# Shaping a minibinder against FliS

FliS is a bacterial chaperone that binds flagellin and assists its secretion. The site considered here is a mostly helical face of the protein, where leucines, alanines and a glycine lie among threonines, glutamines and charged residues.

The target sequence: MIRKFQAYKKMHITTAAPGDLVVMLYDGLVRFTRTAQRALNAQLYTDAGQAIDKALAIIGHLQESLDDSASPELTRTLDTTYAAWSTNLVRANIRKDTEALGKLAEQMAGLRDAWREVNKQAQAQLAEGA

The starting design, a 68-residue minibinder: SSSSALERLKEAAKDLGSAIAKKLAKADDDDDEEEKEKIQKEIMEKEKEFMKALLAFLKANNPDELSQ

Structure prediction before any mutation:
């Protein structure tokens, strides 16, 4: 699929379901955050920094995919959340704060699970009788 | 607690997803503008509840709570 970024924008336009692609980005975000946590616990600081960089790139993609024309209040809340995640990832890595990385991963996983639930409910309703 | 806040966030997500499904089911129905307006209002209300639950969940899992 050479148009994955266009699919993200298309799904964001509806404000309805964030789509499976957003959930996949969240999955990567959680994995890289936990990878950074494990690397810091093992004192592998180069690996931790690389994992943090990948997590920050995913957050940047999530921020670029936001479309405030459909749901401006929700978009603003998400943008603020994403900015806070970026700040906290950098701070936790500098401070070698593995507990902060764990809490960040929990926030990210919880929101990922919430988006999965939105998608599940939207798909289940359509399957039953649209 | 964070477990309780997570469950509230998931419940708000269920309500939002159900409202979105109603909109998708009516996407091709040009004759029922009043129902589409009602569904859109429901979505806006569920989005607000979702944002409230999200903020409570983030606060309960705040990595900076003790560092302030």
């Amino acid at each position: 699929m050479i148009r994955k970024f266009q699919a993200y924008k298309k799904m964001h336009i509806t404000t309805a379901a964030p789509g499976d692609l957003v959930v996949m980005l969240y999955d990567g975000l959680v994995r890289f955050t936990r990878t950074a946590q494990r690397a810091l616990n093992a004192q592998l600081y180069t690996d931790a920094g690389q994992a943090i960089d990948k997590a920050l790139a995913i957050i940047g993609h999530l921020q670029e995919s936001l479309d405030d024309s459909a749901s401006p209040e929700l978009t603003r809340t998400l943008d603020t959340t994403y900015a806070a995640w970026s700040t906290n990832l950098v701070r936790a890595n500098i401070r070698k704060d593995t507990e902060a990385l764990g809490k960040l991963a929990e926030q990210m996983a919880g929101l990922r699970d919430a988006w999965r639930e939105v998608n599940k409910q939207a798909q289940a309703q359509l399957a039953e009788g649209a | 607690s964070s477990s309780s806040a997570l469950e509230r966030l998931k419940e708000a997500a269920k309500d939002l997803g159900s409202a979105i499904a109603k909109k998708l089911a009516k996407a091709d129905d040009d004759d029922d503008e009043e129902e589409k307006e009602k569904i859109q209002k429901e979505i806006m209300e569920k989005e607000k509840e979702f944002m409230k639950a999200l903020l409570a969940f983030l606060k309960a899992n705040n990595p900076d709570e003790l560092s302030q």

All structures here are computed models, and every binding outcome is a prediction drawn from them, not a measurement.

At the start, the binder's first helix lies along FliS from Gly110 to Leu126. Its second helix runs past the target's Leu74, Thr77 and Leu111, and its short third helix sits near the target's Lys103. Each mutant is compared with the baseline, the best design up to that point, and every substitution is in the binder.

## Mutant 1: L9F

Q: What does L9F do in the first helix?

A: Predicted affinity is much lower, so the baseline stays. The binder's Leu9 rests on FliS Ala114. Phenylalanine also reaches the target's Gly110 and Leu111, but the binder's Leu6 loses its hold on Gly110. The ring may be too bulky where the helices run so close, despite touching more of the target.

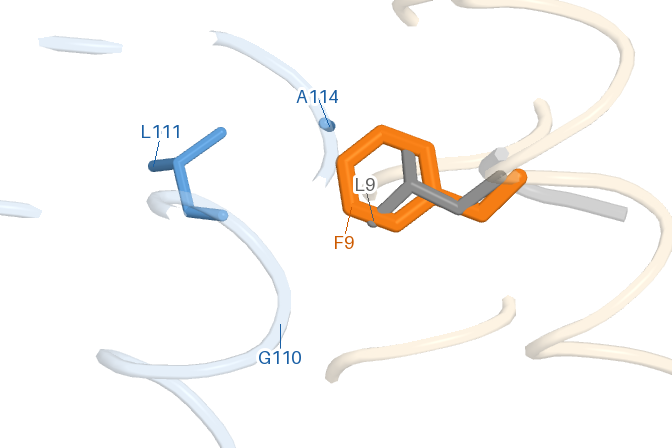
L9F beside FliS Gly110, Leu111 and Ala114, with the old side chain in gray, the new one in orange and target residues in blue. Throughout, dashed lines are the polar contacts of just the one model drawn; the text counts only contacts that most of the models share.

## Mutant 2: A13W and M51F

Q: How do A13W and M51F fare together?

A: The pair brings a large predicted loss and is dropped. In the baseline, the binder's Ala13 sits against FliS Ala114 and Glu117, while its Met51 lies across the target's Glu73, Leu74 and Thr77. The mutant yields no reliable model of the complex. Crowding by the rings is plausible, but neither substitution can be singled out.

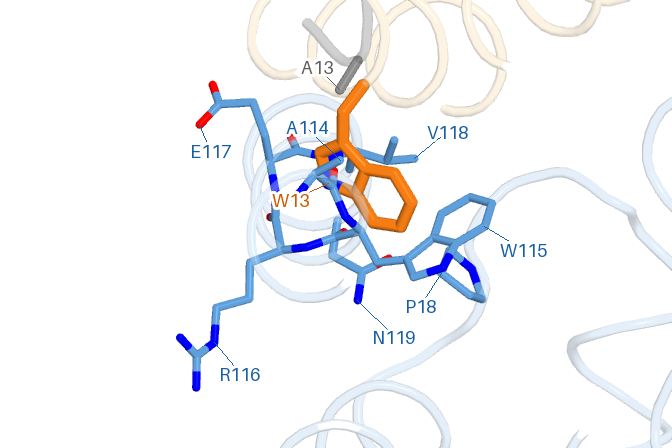
A13W, laid onto the baseline pose, near FliS Ala114, Glu117 and Val118.

## Mutant 3: I20M and L55T

Q: What follows from combining I20M with L55T?

A: Predicted binding is far weaker, and neither is kept. The binder's Ile20 nestles against FliS Ala16 and Ala122, whereas methionine only grazes the target's Val118. In the second helix, Leu55 reaches FliS Thr77, but the shorter threonine makes no lasting contact. Lost packing at either position could be responsible.

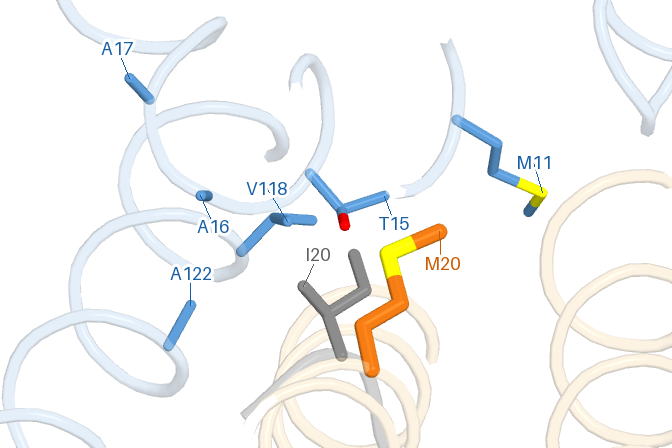
I20M among FliS Ala16, Val118 and Ala122.

## Mutant 4: P63A

Q: How does the third helix respond to P63A?

A: The substitution is computed to be unfavorable, so proline stays. The binder's Pro63 fits against FliS Ala100, Lys103 and Leu104, while alanine merely brushes the target's Gln107. Giving up that small patch of packing probably costs something in this starting design.

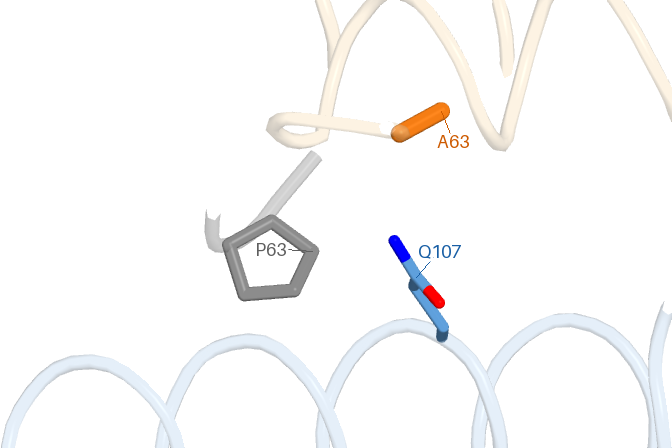
P63A near FliS Gln107, with the old binder laid onto the new pose.

## Mutant 5: M51E and L55K

Q: What happens with M51E and L55K in the second helix?

A: Predicted affinity is higher, and this mutant becomes the baseline. The binder's Glu51 keeps methionine's contacts with FliS Glu73, Leu74 and Thr77, and adds a hydrogen bond to Thr77. Its Lys55 leans on that threonine as leucine did, and its Leu54 now joins in. Elsewhere, the binder's Glu47 shifts its hydrogen bond to the backbone of FliS Ser71, and its Ile20 leaves the target's Ala16.

Long, charged side chains may suit this partly polar patch because their stems can pack while their tips meet water or a hydroxyl. Glu51 and Lys55, a helical turn apart, might also steady each other. The credit belongs to the pair.

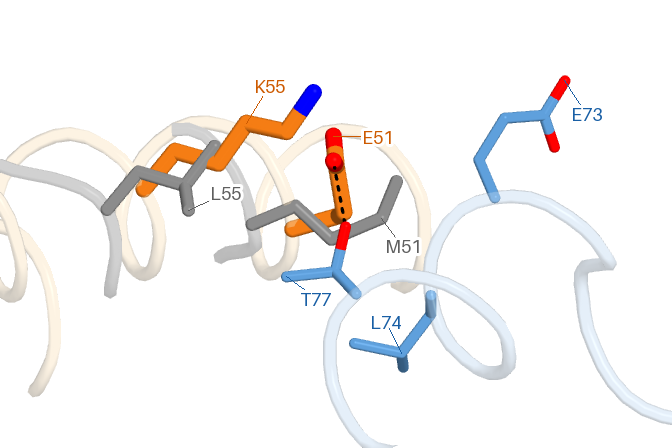
M51E and L55K alongside FliS Glu73, Leu74 and Thr77.

## Mutant 6: L9Y and E51R

Q: Where do L9Y and E51R take the design?

A: They are expected to hurt badly, and both are discarded. No dependable pose emerges to compare with the baseline, where the binder's Leu9 meets FliS Ala114 and its Glu51 hydrogen-bonds to FliS Thr77. Tyrosine may crowd the site as phenylalanine seemed to, and arginine reverses a charge next to the binder's Lys55. Their separate effects are unknown.

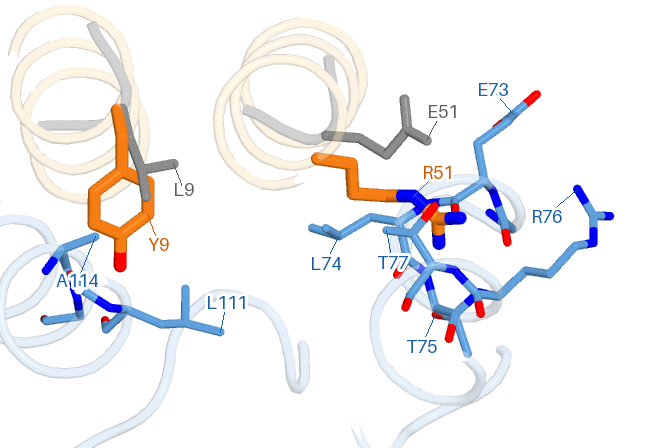
L9Y and E51R, laid onto the baseline pose, near FliS Glu73, Thr77, Leu111 and Ala114.

## Mutant 7: F57I

Q: What is the effect of F57I late in the second helix?

A: A large predicted loss leaves the baseline in place. The binder's Phe57 covers FliS Gln107 and Gly110, but isoleucine retains only Gln107. The pose shifts, and the binder's Lys14 parts from the target's Gln121. Glycine leaves a bare stretch of helix, which a flat ring probably covers better than a branched side chain can.

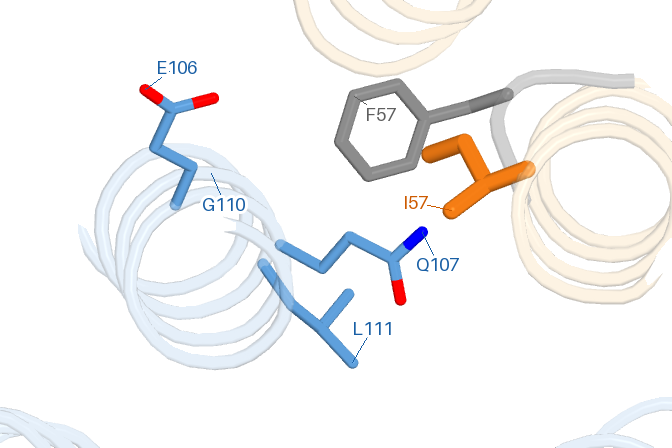
F57I facing FliS Gln107, Gly110 and Leu111.

## Mutant 8: K14E

Q: How does the charge reversal K14E play out?

A: Predicted binding is weaker, so lysine remains. Both side chains lie against FliS Glu117 and Gln121, but glutamate puts a negative charge close to that of Glu117, making repulsion the likely cause. Farther off, the binder's Glu47 loses its bond to the FliS Ser71 backbone and its contact with FliS Leu74.

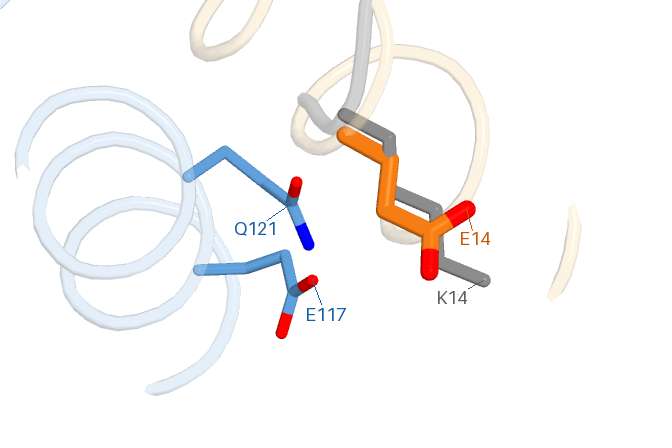
K14E next to FliS Glu117 and Gln121.

## Mutant 9: P63A

Q: What does P63A do now that the binder carries Glu51 and Lys55?

A: Predicted affinity is essentially unchanged, and proline is retained. Here the binder's Pro63 contacts FliS Lys103 and Leu104, and alanine again only skims the target's Gln107. Proline already lacks its earlier contact with FliS Ala100, so there may be less to lose than in mutant 4.

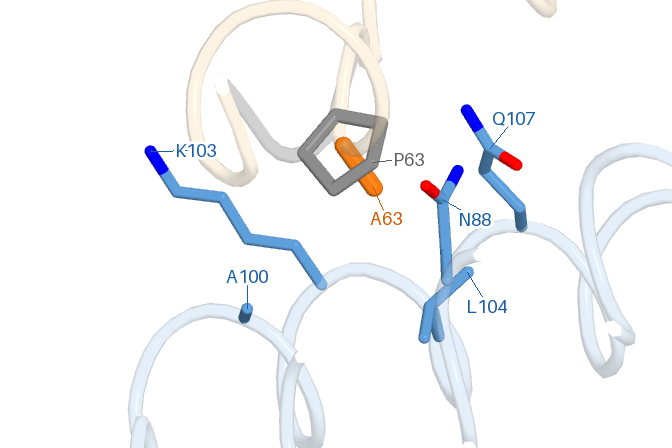
P63A near FliS Ala100, Lys103, Leu104 and Gln107.

## Mutant 10: L58R

Q: What comes of L58R at the end of the second helix?

A: It is expected to hurt and is set aside. The binder's Leu58 sits against FliS Thr81 and Gln107, with a backbone hydrogen bond to the latter. Arginine touches both and bonds to Thr81 instead, while the binder's Glu47 loses its bond to the FliS Ser71 backbone. The new polar contact may not repay the cost of partly burying a charge.

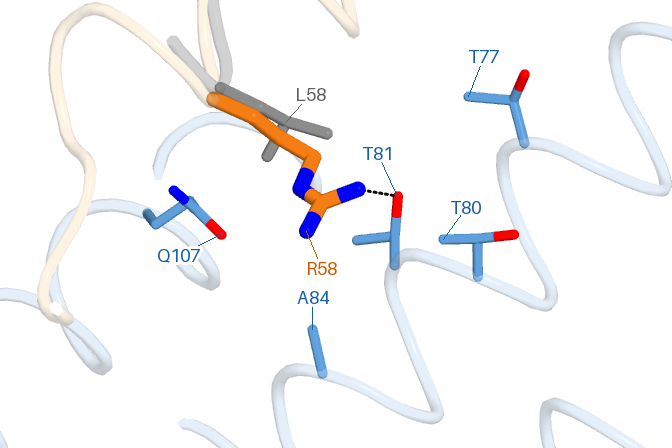
L58R beside FliS Thr77, Thr81 and Gln107.

## Mutant 11: G17N

Q: What does G17N mean for the middle of the first helix?

A: The substitution is computed to be strongly unfavorable, and glycine stays. The binder's Gly17 makes only glancing contact with FliS Val118, Gln121 and Ala122, yet asparagine leaves no trustworthy pose. Glycine's value probably lies in taking up so little room, letting the helices approach closely.

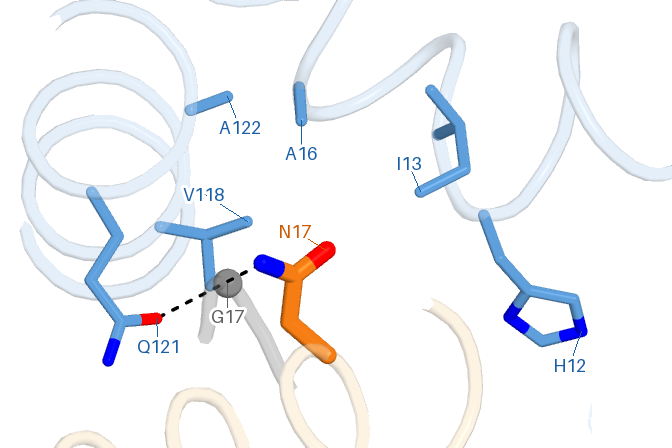
G17N opposite FliS Val118, Gln121 and Ala122.

## Mutant 12: E65Y

Q: How does E65Y fare near the binder's C-terminus?

A: Predicted binding holds level, as does the baseline. The binder's Glu65 has no persistent partner on the target. Tyrosine just grazes FliS Asn88, while the binder's Pro63 slips off FliS Leu104. This position appears too peripheral for the ring to add much.

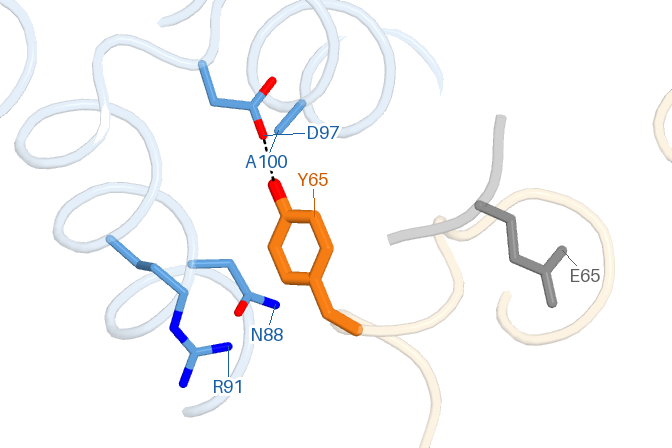
E65Y near FliS Asn88, Arg91 and Asp97, with the old binder laid onto the new pose.

## Mutant 13: E47A and N62F

Q: What results from pairing E47A with N62F?

A: Predicted affinity is much lower, and the pair is rejected. The binder's Glu47 lies against FliS Ala16, Ser71 and Leu74 and bonds to the Ser71 backbone, whereas alanine scarcely reaches Ser71 and Leu74. In the binder's loop, Phe62 settles on FliS Lys103, Leu104 and Gln107, where asparagine made little contact. However, the binder's Leu58 and Asn61 lose their backbone bonds to Gln107. Either substitution, or both, could account for the result.

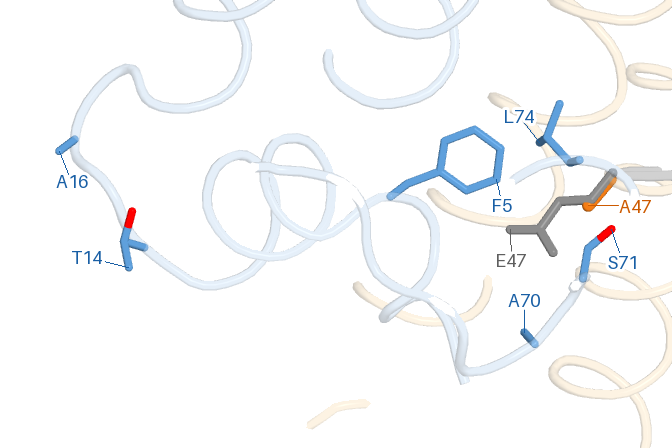
E47A near FliS Ala16, Ser71 and Leu74.

## Mutant 14: P63D

Q: What does an acidic residue do in P63D?

A: There is no clear predicted change, so it is not adopted. Aspartate gives up proline's contacts with FliS Lys103 and Leu104, while the binder's Glu65 moves onto Lys103. The backbone bonds from the binder's Leu58 and Asn61 to FliS Gln107 vanish here too, which suggests that they are not essential.

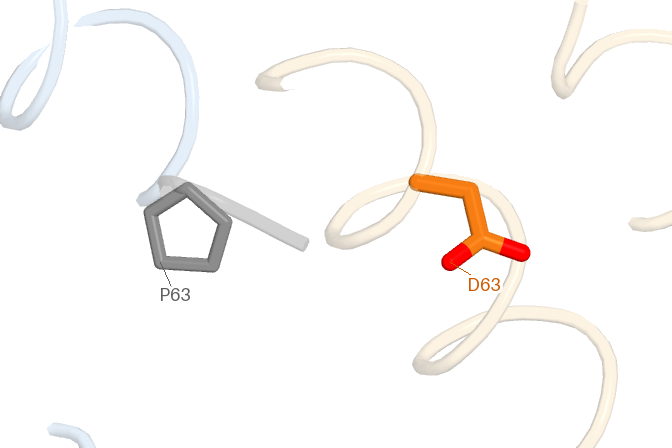
P63D, with the old binder laid onto the new pose and no target residue close enough to draw.

## Mutant 15: A21G

Q: What is the effect of A21G in the first helix?

A: It brings a predicted gain and joins Glu51 and Lys55 in the new baseline. The binder's Ala21 presses on FliS Ala122 and Gln125, while glycine touches them, and the target's Leu126, only lightly. In exchange, the binder's Gly17 forms a backbone-to-backbone hydrogen bond with Ala122, and its Lys22 comes to rest on Gln125. Removing the methyl group seems to let the helix settle closer, outweighing glycine's usual cost to helix stability.

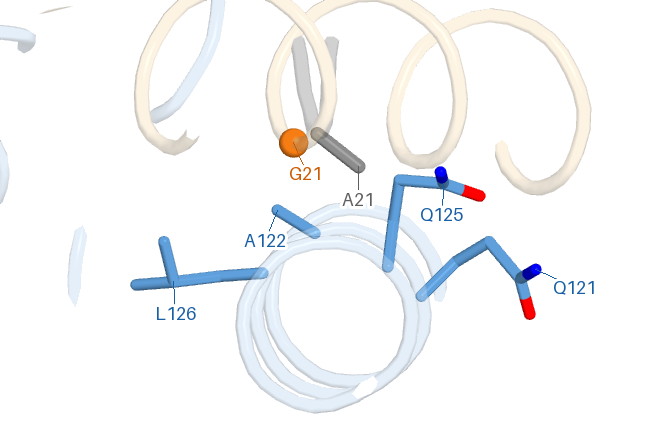
A21G facing FliS Ala122, Gln125 and Leu126.

## Mutant 16: A25R and P63L

Q: How do A25R and P63L act at opposite ends of the interface?

A: Predicted affinity stays about the same, and neither carries forward. The binder's Ala25 hardly meets FliS Leu126 and Gly129, whereas arginine lies against both and bonds to the target's Gln125 backbone. Leu63 trades proline's contact with FliS Leu104 for FliS Gln107, which the binder's Asn61 also leans on. The added contacts do not explain the flat result.

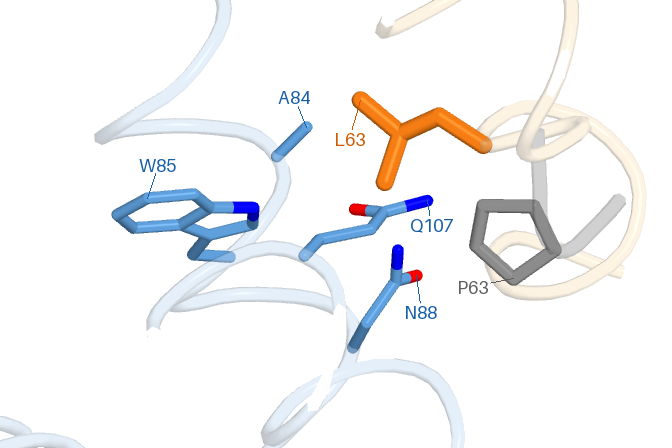
P63L near FliS Trp85, Asn88 and Gln107, with the old binder laid onto the new pose.

## Mutant 17: A25R

Q: What does A25R do on its own?

A: It is computed to be neutral, so alanine stays. The binder's Arg25 now forms a salt bridge with FliS Glu128 and touches FliS Gly129, but its Leu24 comes away from the target's Leu126. A salt bridge at the edge of the site may be worth little, or the lost packing may cancel it.

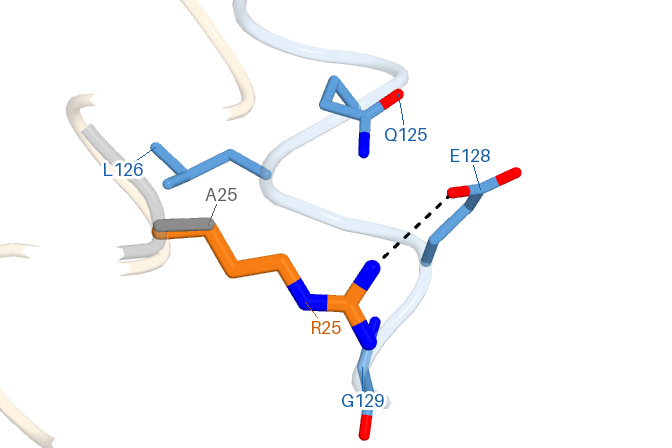
A25R beside FliS Gln125, Leu126, Glu128 and Gly129.

## What FliS wants from a binder

The best design is mutant 15, carrying A21G, M51E and L55K. Its modelled interface is confident, and its predicted binding is far stronger than that of the starting design.

Its sequence: SSSSALERLKEAAKDLGSAIGKKLAKADDDDDEEEKEKIQKEIMEKEKEFEKALKAFLKANNPDELSQ

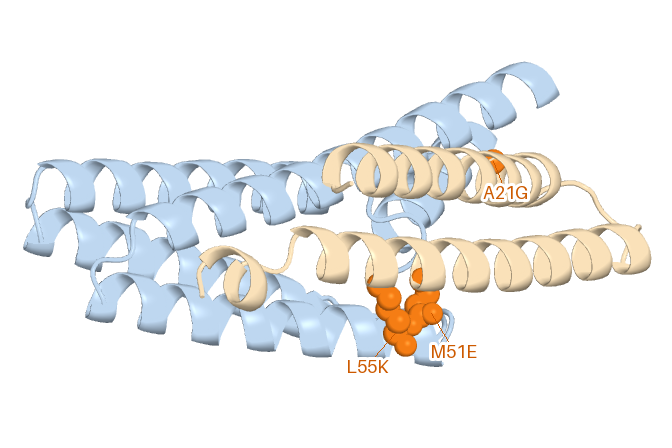
The whole final complex, with FliS in pale blue, the binder in pale orange and side chains that differ from the start as orange spheres.

Along the binder's first helix, the predictions favor a close fit: leucine over an aromatic ring at position 9, facing FliS Ala114, and glycine at positions 17 and 21, facing FliS Ala122 and Gln125. At position 14 they prefer lysine to an acid beside the target's Glu117. The binder's Ala13 and Ile20 also sit in the interface, though each was changed only as part of a pair.

In the second helix, they favor the flat ring of Phe57 over FliS Gly110, nonpolar Leu58 by FliS Thr81, and the Glu51 and Lys55 pair around FliS Thr77. The binder's Phe50 and Leu54, never varied, supply hydrophobic packing on the target's Leu74, Leu111 and Trp115, while its Glu47 bonds to the FliS Ser71 backbone.

Binder positions 25 and 65 show little preference among the residues tried, as does position 63 once Glu51 and Lys55 are present. Overall, the predictions favor avoiding bulk where the helices meet closely, like charges side by side, and the loss of packing over FliS Gly110.